Student: The surface our binder covers is made mostly of loops, mixing acidic side chains with aromatic and other nonpolar ones. It belongs to a type 1 glutamine amidotransferase-like domain-containing protein from Lactobacillales.

The target sequence is: MTNILMSLFSEKEEWSSALEKYLAGKKVFILAFSFAAEYIHSSEEWIQAYGQPEGEYYTPMLKVLTSYGVGEEEISWGNYFEDSPRALQAKINEAEVLFLPGGAPDEFFDRLKEKNLIDAIQQFKGTILGFSAGAMVQIQDFHITEDDHYKEYGYHEGLDLLTDFDVEVHFEKDDSTMQASIQRCLKEKKKVVYGIGNAGAVIVEGDSILTLGEVEKYEQQSQ

The starting 64-residue minibinder is: RRRRRRDSDARRRLRRRLRAFREVYGGPMEEPAERLEELTRRGPTDEEEEEEERLKRRLFPLIW

Structure prediction before any mutation:
């Protein structure tokens, strides 16, 4: 299993070419379960947002995936409202890449659990790629920093793919709230936190951790 | 006034994230992202508060 964690999914960074070997010519399954229940309430709203060919979220993701050499015919989507757990399991088993989009990471995990997908994702042998919420949900227990959408700092159950660190996505080094969140996580939960900037990525493969672009590593002794 | 410091920090974070997103995804979502960045920067009028919230919802899975 290879895990790729980002804040924004981009083809325009100096390191972007490092993603090509994980994506080019691959079958990609997009688990579009990261939406907030407050914003998408039905299959119709889901289709307007994520559906082929004109969904507002689909078209930007397709543009970036295509730039990495993924054909549109090789992309499948998981519709939370329409696809059965068995159908979603089959799509995972056929995929070479699981794509985890942004949104609400806690609701994302809850929906994956509801559809009985946790075991299948944990046993997946290919590449799991996620940005923002899709990066956070790969962690065993991830923290959510207080912001406009999440009113309180807290820890949330994740996919348990990565156990040795936590992340702060959309990281800004001069943000005192994010710095305080990282230090709290280091004190309470993990020995390492990666601050992943909007132009940063982390690739985990076996015991190897590669940081690309705007990534800061925080350790209990680095403070 | 005493509660507005928290709102100001949240707005600053959202603006920075929108700016970064616009540099990456500048196609069909460019106009919505630009509008939300403007509203977040100057603060919405009372009439614009509902518009700001709709734009946050629309852009949420791409930038959050």
């Amino acid at each position: 299993m290879t895990n790729i964690l980002m804040s924004l999914f981009s083809e325009k960074e100096e390191w972007s070419s490092a993603l090509e070997k994980y994506l080019a010519g691959k079958k990609v399954f997009i688990l579009a379960f990261s939406f907030a229940a407050e914003y998408i309430h039905s299959s119709e709203e889901w289709i307007q947002a994520y559906g082929q060919p004109e969904g507002e979220y689909y078209t930007p993701m397709l543009k970036v995936l295509t730039s990495y050499g993924v054909g549109e015919e090789e992309i499948s989507w998981g519709n939370y409202f329409e696809d059965s757990p068995r159908a979603l399991q089959a799509k995972i088993n056929e995929a070479e890449v699981l794509f985890l989009p942004g949104g609400a990471p806690d609701e994302f995990f809850d929906r994956l659990k509801e559809k009985n997908l946790i075991d299948a994702i944990q046993q997946f042998k290919g590449t799991i790629l996620g940005f923002s919420a899709g990066a956070m949900v790969q962690i065993q227990d991830f923290h959510i920093t207080e912001d406009d959408h999440y009113k309180e700092y807290g820890y949330h159950e994740g996919l348990d793919l990565l156990t040795d660190f936590d992340v702060e996505v959309h990281f800004e080094k001069d943000d005192s709230t994010m710095q305080a969140s990282i230090q709290r996580c280091l004190k309470e939960k993990k020995k390492v936190v990666y601050g992943i900037g909007n132009a940063g990525a982390v690739i985990v493969e076996g015991d190897s951790i590669l940081t690309l672009g705007e990534v800061e590593k925080y350790e209990q002794q680095s403070q | 006034r005493r509660r507005r410091r928290r709102d100001s920090d949240a707005r600053r974070r959202l603006r920075r994230r929108l700016r970064a997103f616009r540099e990456v995804y500048g196609g069909p979502m460019e106009e919505p992202a630009e509008r939300l960045e403007e509203l977040t920067r100057r603060g919405p009028t009372d009439e614009e508060e509902e518009e700001e919230e709709r734009l946050k919802r629309r852009l949420f899975p791409l930038i959050w």

Tutor: All the structures and effects on binding here are computed rather than measured, so they may be mistaken. Each step makes substitutions in the parent sequence, meaning the best binder so far, and is compared with it.

Student: The first step is R13E/M29L/F60L. Binder R13 forms a salt bridge with target D175, M29 touches target E56, and F60 rests against target A36, Y39, G103, A104 and H149. What happens?

Tutor: This is predicted to be severely damaging, and no reliable binding arrangement emerges. Glutamate might be repelled by target D175, but no single substitution can be blamed.

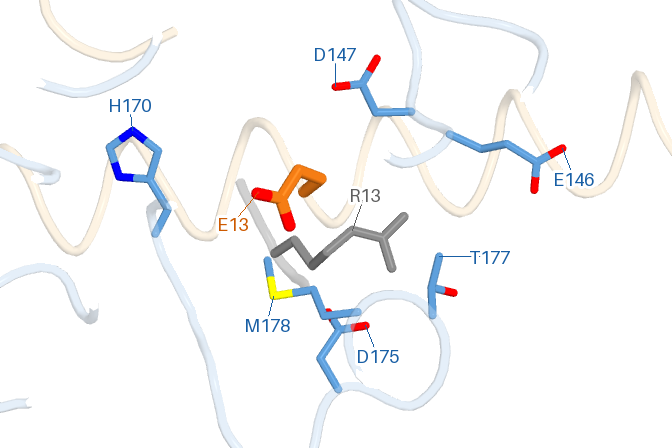
R13E is shown near target D175, T177 and M178, with the old side chain gray, the new one orange and target residues blue. These views use one predicted model apiece and draw its polar contacts as dashes; only those that persist from model to model count as bonds in the text.

Student: What about R57F/W64Y? Binder R57 contacts target Y39 and Y57, while W64 lies against target D147 and Y150 and hydrogen-bonds through its backbone to G103 and S132.

Tutor: The pair is predicted to be advantageous and enters the parent sequence. F57 meets target A36, E38 and H149. Y64 gives up the tryptophan's packing but keeps its backbone bonds and also bonds to target A133. Either ring may fit its site better.

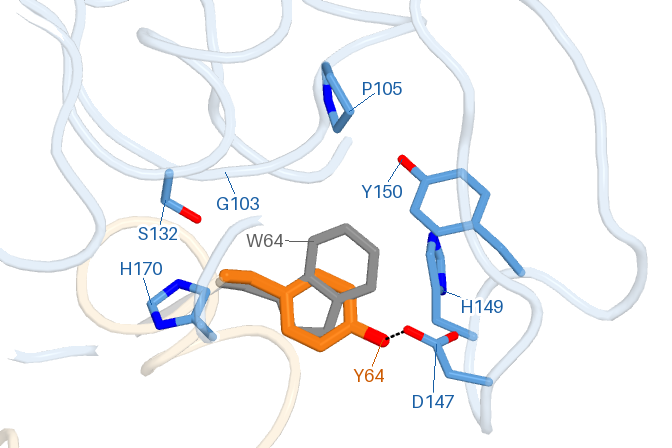
W64Y is shown with target G103, S132, D147 and Y150.

Student: Then comes F57L/L62F, changing that new phenylalanine and a leucine that touches target Y57.

Tutor: It is predicted to be tolerated, with no real gain, so the parent sequence stays. L57 contacts target E38 and Y39, and F62 extends to target P60 and F131. Backbone bonds to target G102, G103 and H170 disappear, perhaps offsetting the added packing.

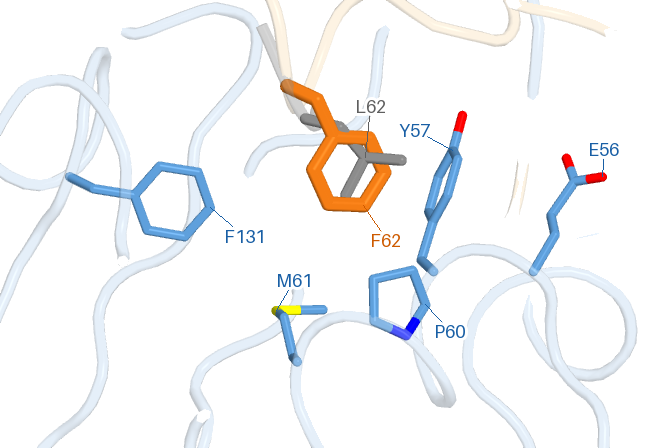
L62F is shown with target Y57, P60 and F131.

Student: And F57H/R58T? F57 sits against target A36, E38 and H149, while R58 leans on target Y39 and pairs with E56.

Tutor: These substitutions are predicted to be damaging. H57 shifts to target Y39 and Y57, and T58 retains only a backbone bond to target Y57. Threonine is short and uncharged, so losing arginine's salt bridge and packing is a plausible cost.

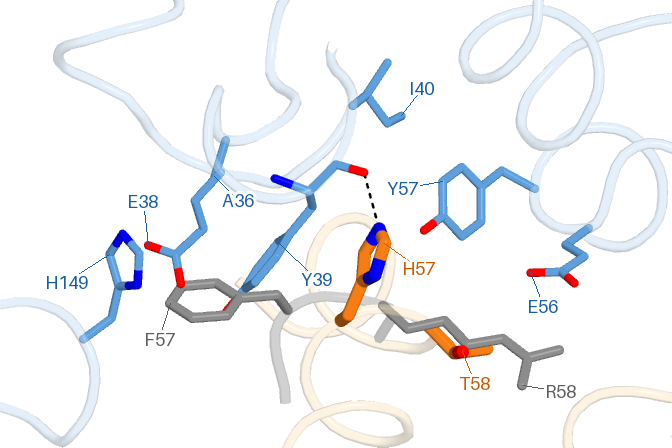
F57H/R58T is shown with target E38, Y39, E56 and Y57.

Student: R13G/F57D/R58Y changes those same positions, plus the arginine paired with target D175. How does it fare?

Tutor: The prediction is that it is severely damaging, with no dependable placement of the binder. Glycine may loosen the first helix, aspartate may repel target E38, and tyrosine offers target E56 no positive charge, but these are only inferences.

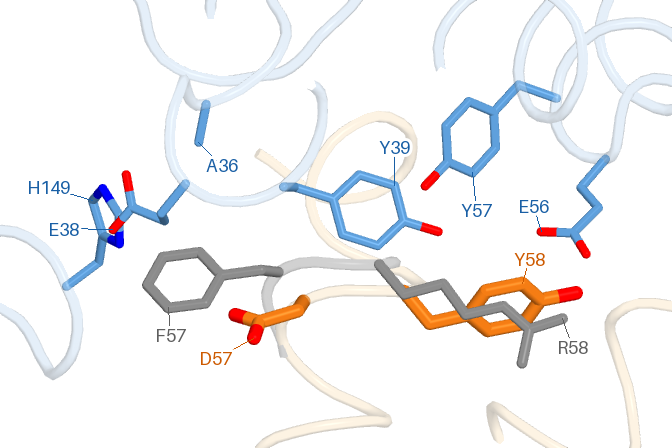
F57D/R58Y is shown with target E38, Y39, E56 and H149.

Student: In D9P/F60L, D9 has no lasting target contact, and F60 now touches target G103, A104 and H149.

Tutor: This step is predicted to be advantageous, and both substitutions carry forward. L60 keeps those contacts, and P9 makes no steady ones. Binder A10 gains packing on target D147 and D148, and R16 a salt bridge to target D175, though some other contacts go. Proline may reposition the start of the first helix. F60L alone now seems an unlikely explanation for the first step.

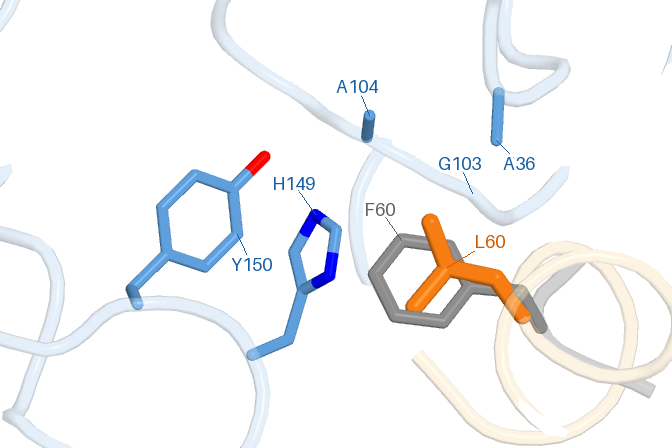
F60L is shown with target G103, A104 and H149.

Student: What of M29F/F57N? M29 touches target E56, and F57 still meets target A36, E38 and H149.

Tutor: They are predicted to be tolerated, leaving the parent sequence unchanged. F29 adds target P60, while N57 touches target A36 and hydrogen-bonds to E38. Binder Y25 loses its packing on target F9, and binder E53 nears the like-charged target E38, so gains and losses may cancel.

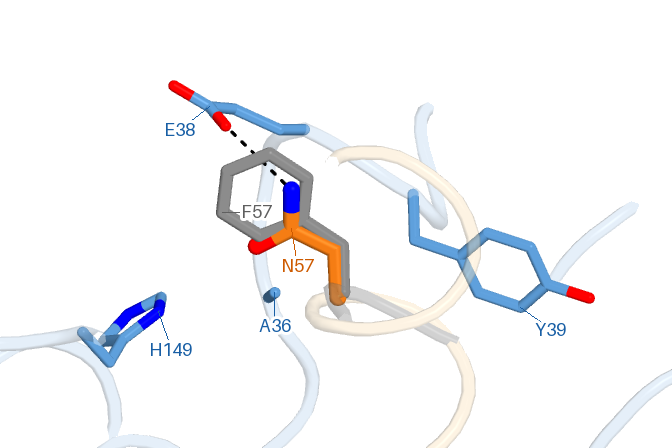
F57N is shown with target A36, E38, Y39 and H149.

Student: Next is R16K/R58K. R16 forms salt bridges with target E172 and D175. R58 pairs with target E56, and both packs against and hydrogen-bonds to target Y39.

Tutor: Although it conserves charge, it is predicted to be damaging. K16 keeps only the bridge to target E172, and K58 loses the hydrogen bond to target Y39. Arginine's broad guanidinium group may link partners that lysine cannot.

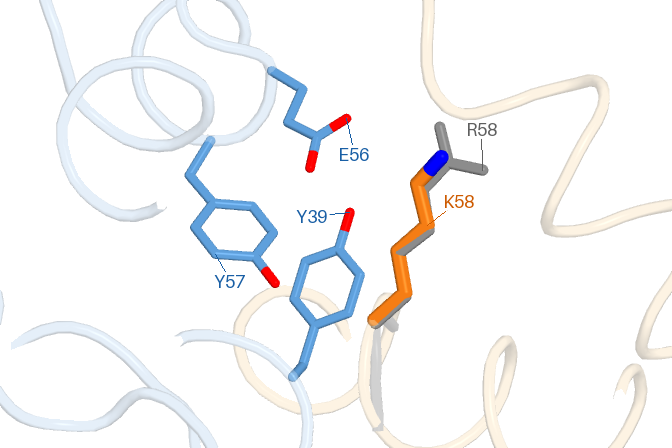
R58K is shown with target Y39, E56 and Y57.

Student: How about R58I/I63H? It replaces the same R58, along with an isoleucine that only grazes target S132 and H170.

Tutor: That combination is predicted to be damaging. H63 makes a backbone bond to target H170, but binder Y64 loses its bond to target G103. I58 still touches target Y39, without the hydrogen bond or the bridge to E56, suggesting that nonpolar packing is insufficient here.

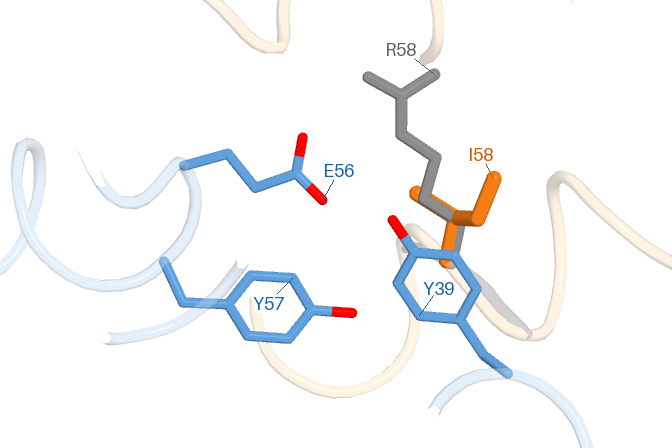
R58I is shown with target Y39, E56 and Y57.

Student: Now R13H/F57P/L60M. In this parent sequence R13 contacts target E146, D175 and T177. F57 and L60 share target H149, with F57 also on A36 and E38, and L60 on G103 and A104.

Tutor: The predicted effect is damaging. H13 touches target M178 instead, P57 retains only target E38, and M60 keeps leucine's partners. Proline within the third helix is a reasonable suspect, although its effect is not isolated.

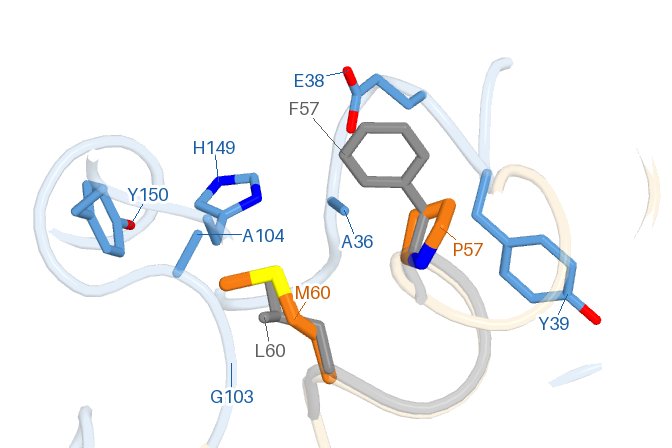
F57P/L60M is shown with target A36, E38, G103, A104 and H149.

Student: What does R11L/R58K do? R11 pairs with target D148, and R58 holds target Y39 and E56.

Tutor: It is predicted to be tolerated, but is not carried forward. L11 rests against target D148, and K58 keeps the salt bridge while losing the hydrogen bond to target Y39. This points toward R16K as the earlier problem, unless R11L compensates here.

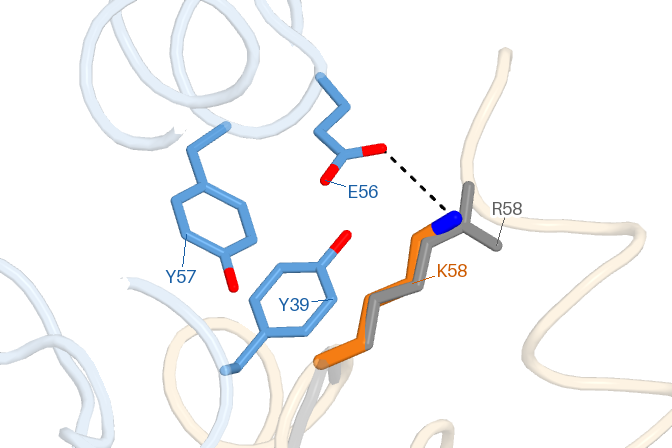
R58K is shown beside target Y39, E56 and Y57.

Student: Consider R6E/R13Q/P28I. R6 now has no persistent target contact, R13 engages target E146, D175 and T177, and P28 just brushes target T59.

Tutor: Together they are predicted to be advantageous, giving a new parent sequence. E6 makes no steady contact, Q13 lies against target M178, and I28 against target P60. Binder R17 gains a salt bridge to target D147 and a hydrogen bond to H170. These gains may outweigh the lost R13 interactions and some lost packing elsewhere. Histidine also reaches target M178, so that contact alone is an unlikely explanation.

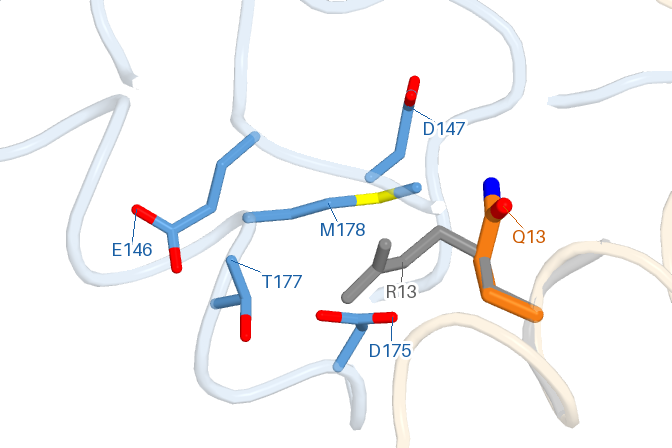
R13Q is shown with target E146, D175, T177 and M178.

Student: And V24T/P44M/L62F? V24 nestles against target L8 and S10, P44 has no steady partner, and L62 touches target Y57.

Tutor: This set is predicted to be damaging. T24 keeps a backbone bond to target K12 but loses valine's packing, M44 gains no partner, and F62 adds target P60. Bonds to target G103 and H170 disappear. Threonine may be too polar, or phenylalanine may displace the binder's tail.

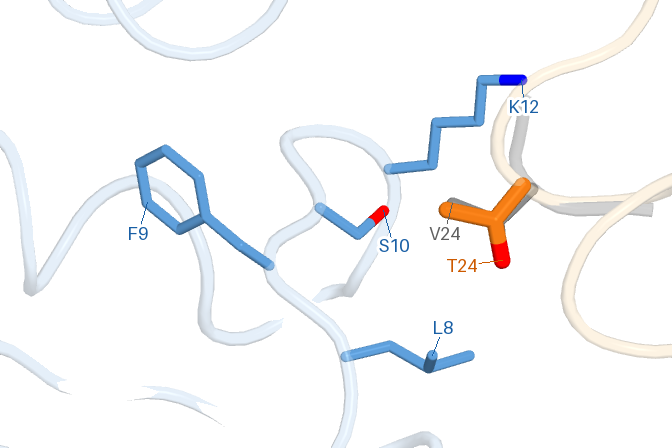
V24T is shown with target L8, F9, S10 and K12.

Student: In P61W/I63T/Y64S, P61 touches target Y57 and I63 skims target H170. Y64 now packs against target G103, D147 and H149, and hydrogen-bonds to D147.

Tutor: Those changes are predicted to be severely damaging. W61 adds target M61 and F131, and T63 makes a backbone bond to target H170, but S64 loses target D147 and H149. Binder R17, V24 and R58 also lose contacts. Removing the terminal ring while adding bulk nearby may unsettle the wider interface.

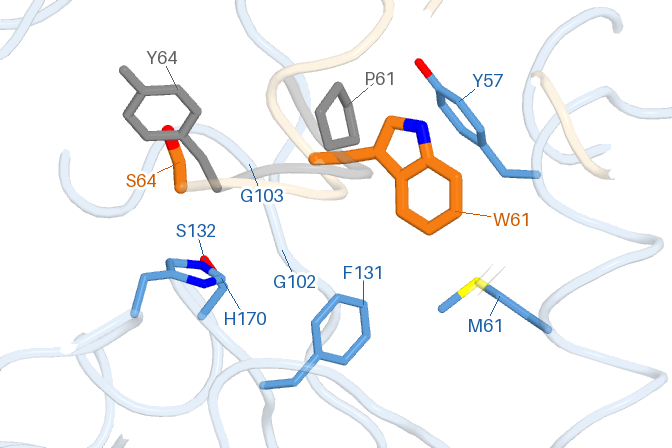
P61W/Y64S is shown with target Y57, M61, G103, F131 and S132.

Student: What about T40A/P44M, where neither original residue stays in contact with the target?

Tutor: It is predicted to be severely damaging. Neither replacement makes steady contact, so local interactions do not explain it. Binder R17 loses its bonds to target D147 and H170, V24 loses target S10, and E52 approaches the like-charged target D148. The binder's second helix and following loop may help position its binding helices.

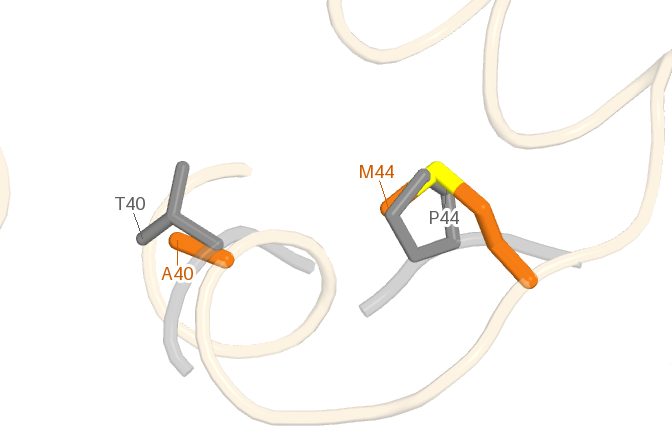
T40A/P44M is shown with no target residue close enough to draw.

Student: Which design comes out best overall?

Tutor: The one carrying R6E/D9P/R13Q/P28I/R57F/F60L/W64Y. It is predicted to be strongly advantageous over the start, with a confidently modelled interface.

Its sequence is: RRRRREDSPARRQLRRRLRAFREVYGGIMEEPAERLEELTRRGPTDEEEEEEERLKFRLLPLIY

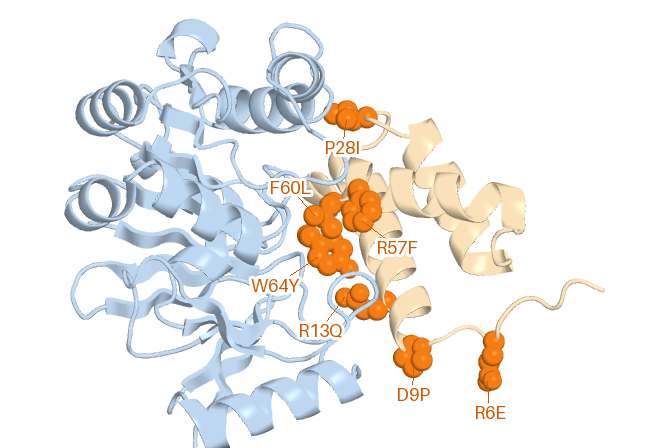
The whole final complex is shown with the target pale blue, the binder pale orange and side chains that differ from the start as orange spheres.

Student: So what does this target want from a binder?

Tutor: The predictions favor positive side chains facing its acids: binder R16 at target E172 and D175, R17 at target D147, and R58 at target E56, where lysine also appears acceptable.

They also favor nonpolar packing, with binder F57 and L60 around target A36 and H149, P61 and L62 on target Y57, V24 on target L8, and I28 on target P60. The binder's end is best served by an aromatic residue, here Y64, whose backbone bonds to target G103 and S132.

They argue against acids at binder positions 13 and 57, proline at 57, uncharged residues at 58, a small terminal side chain, and assuming that positions away from the interface are free to change. Because the substitutions come in groups, each individual preference remains an inference.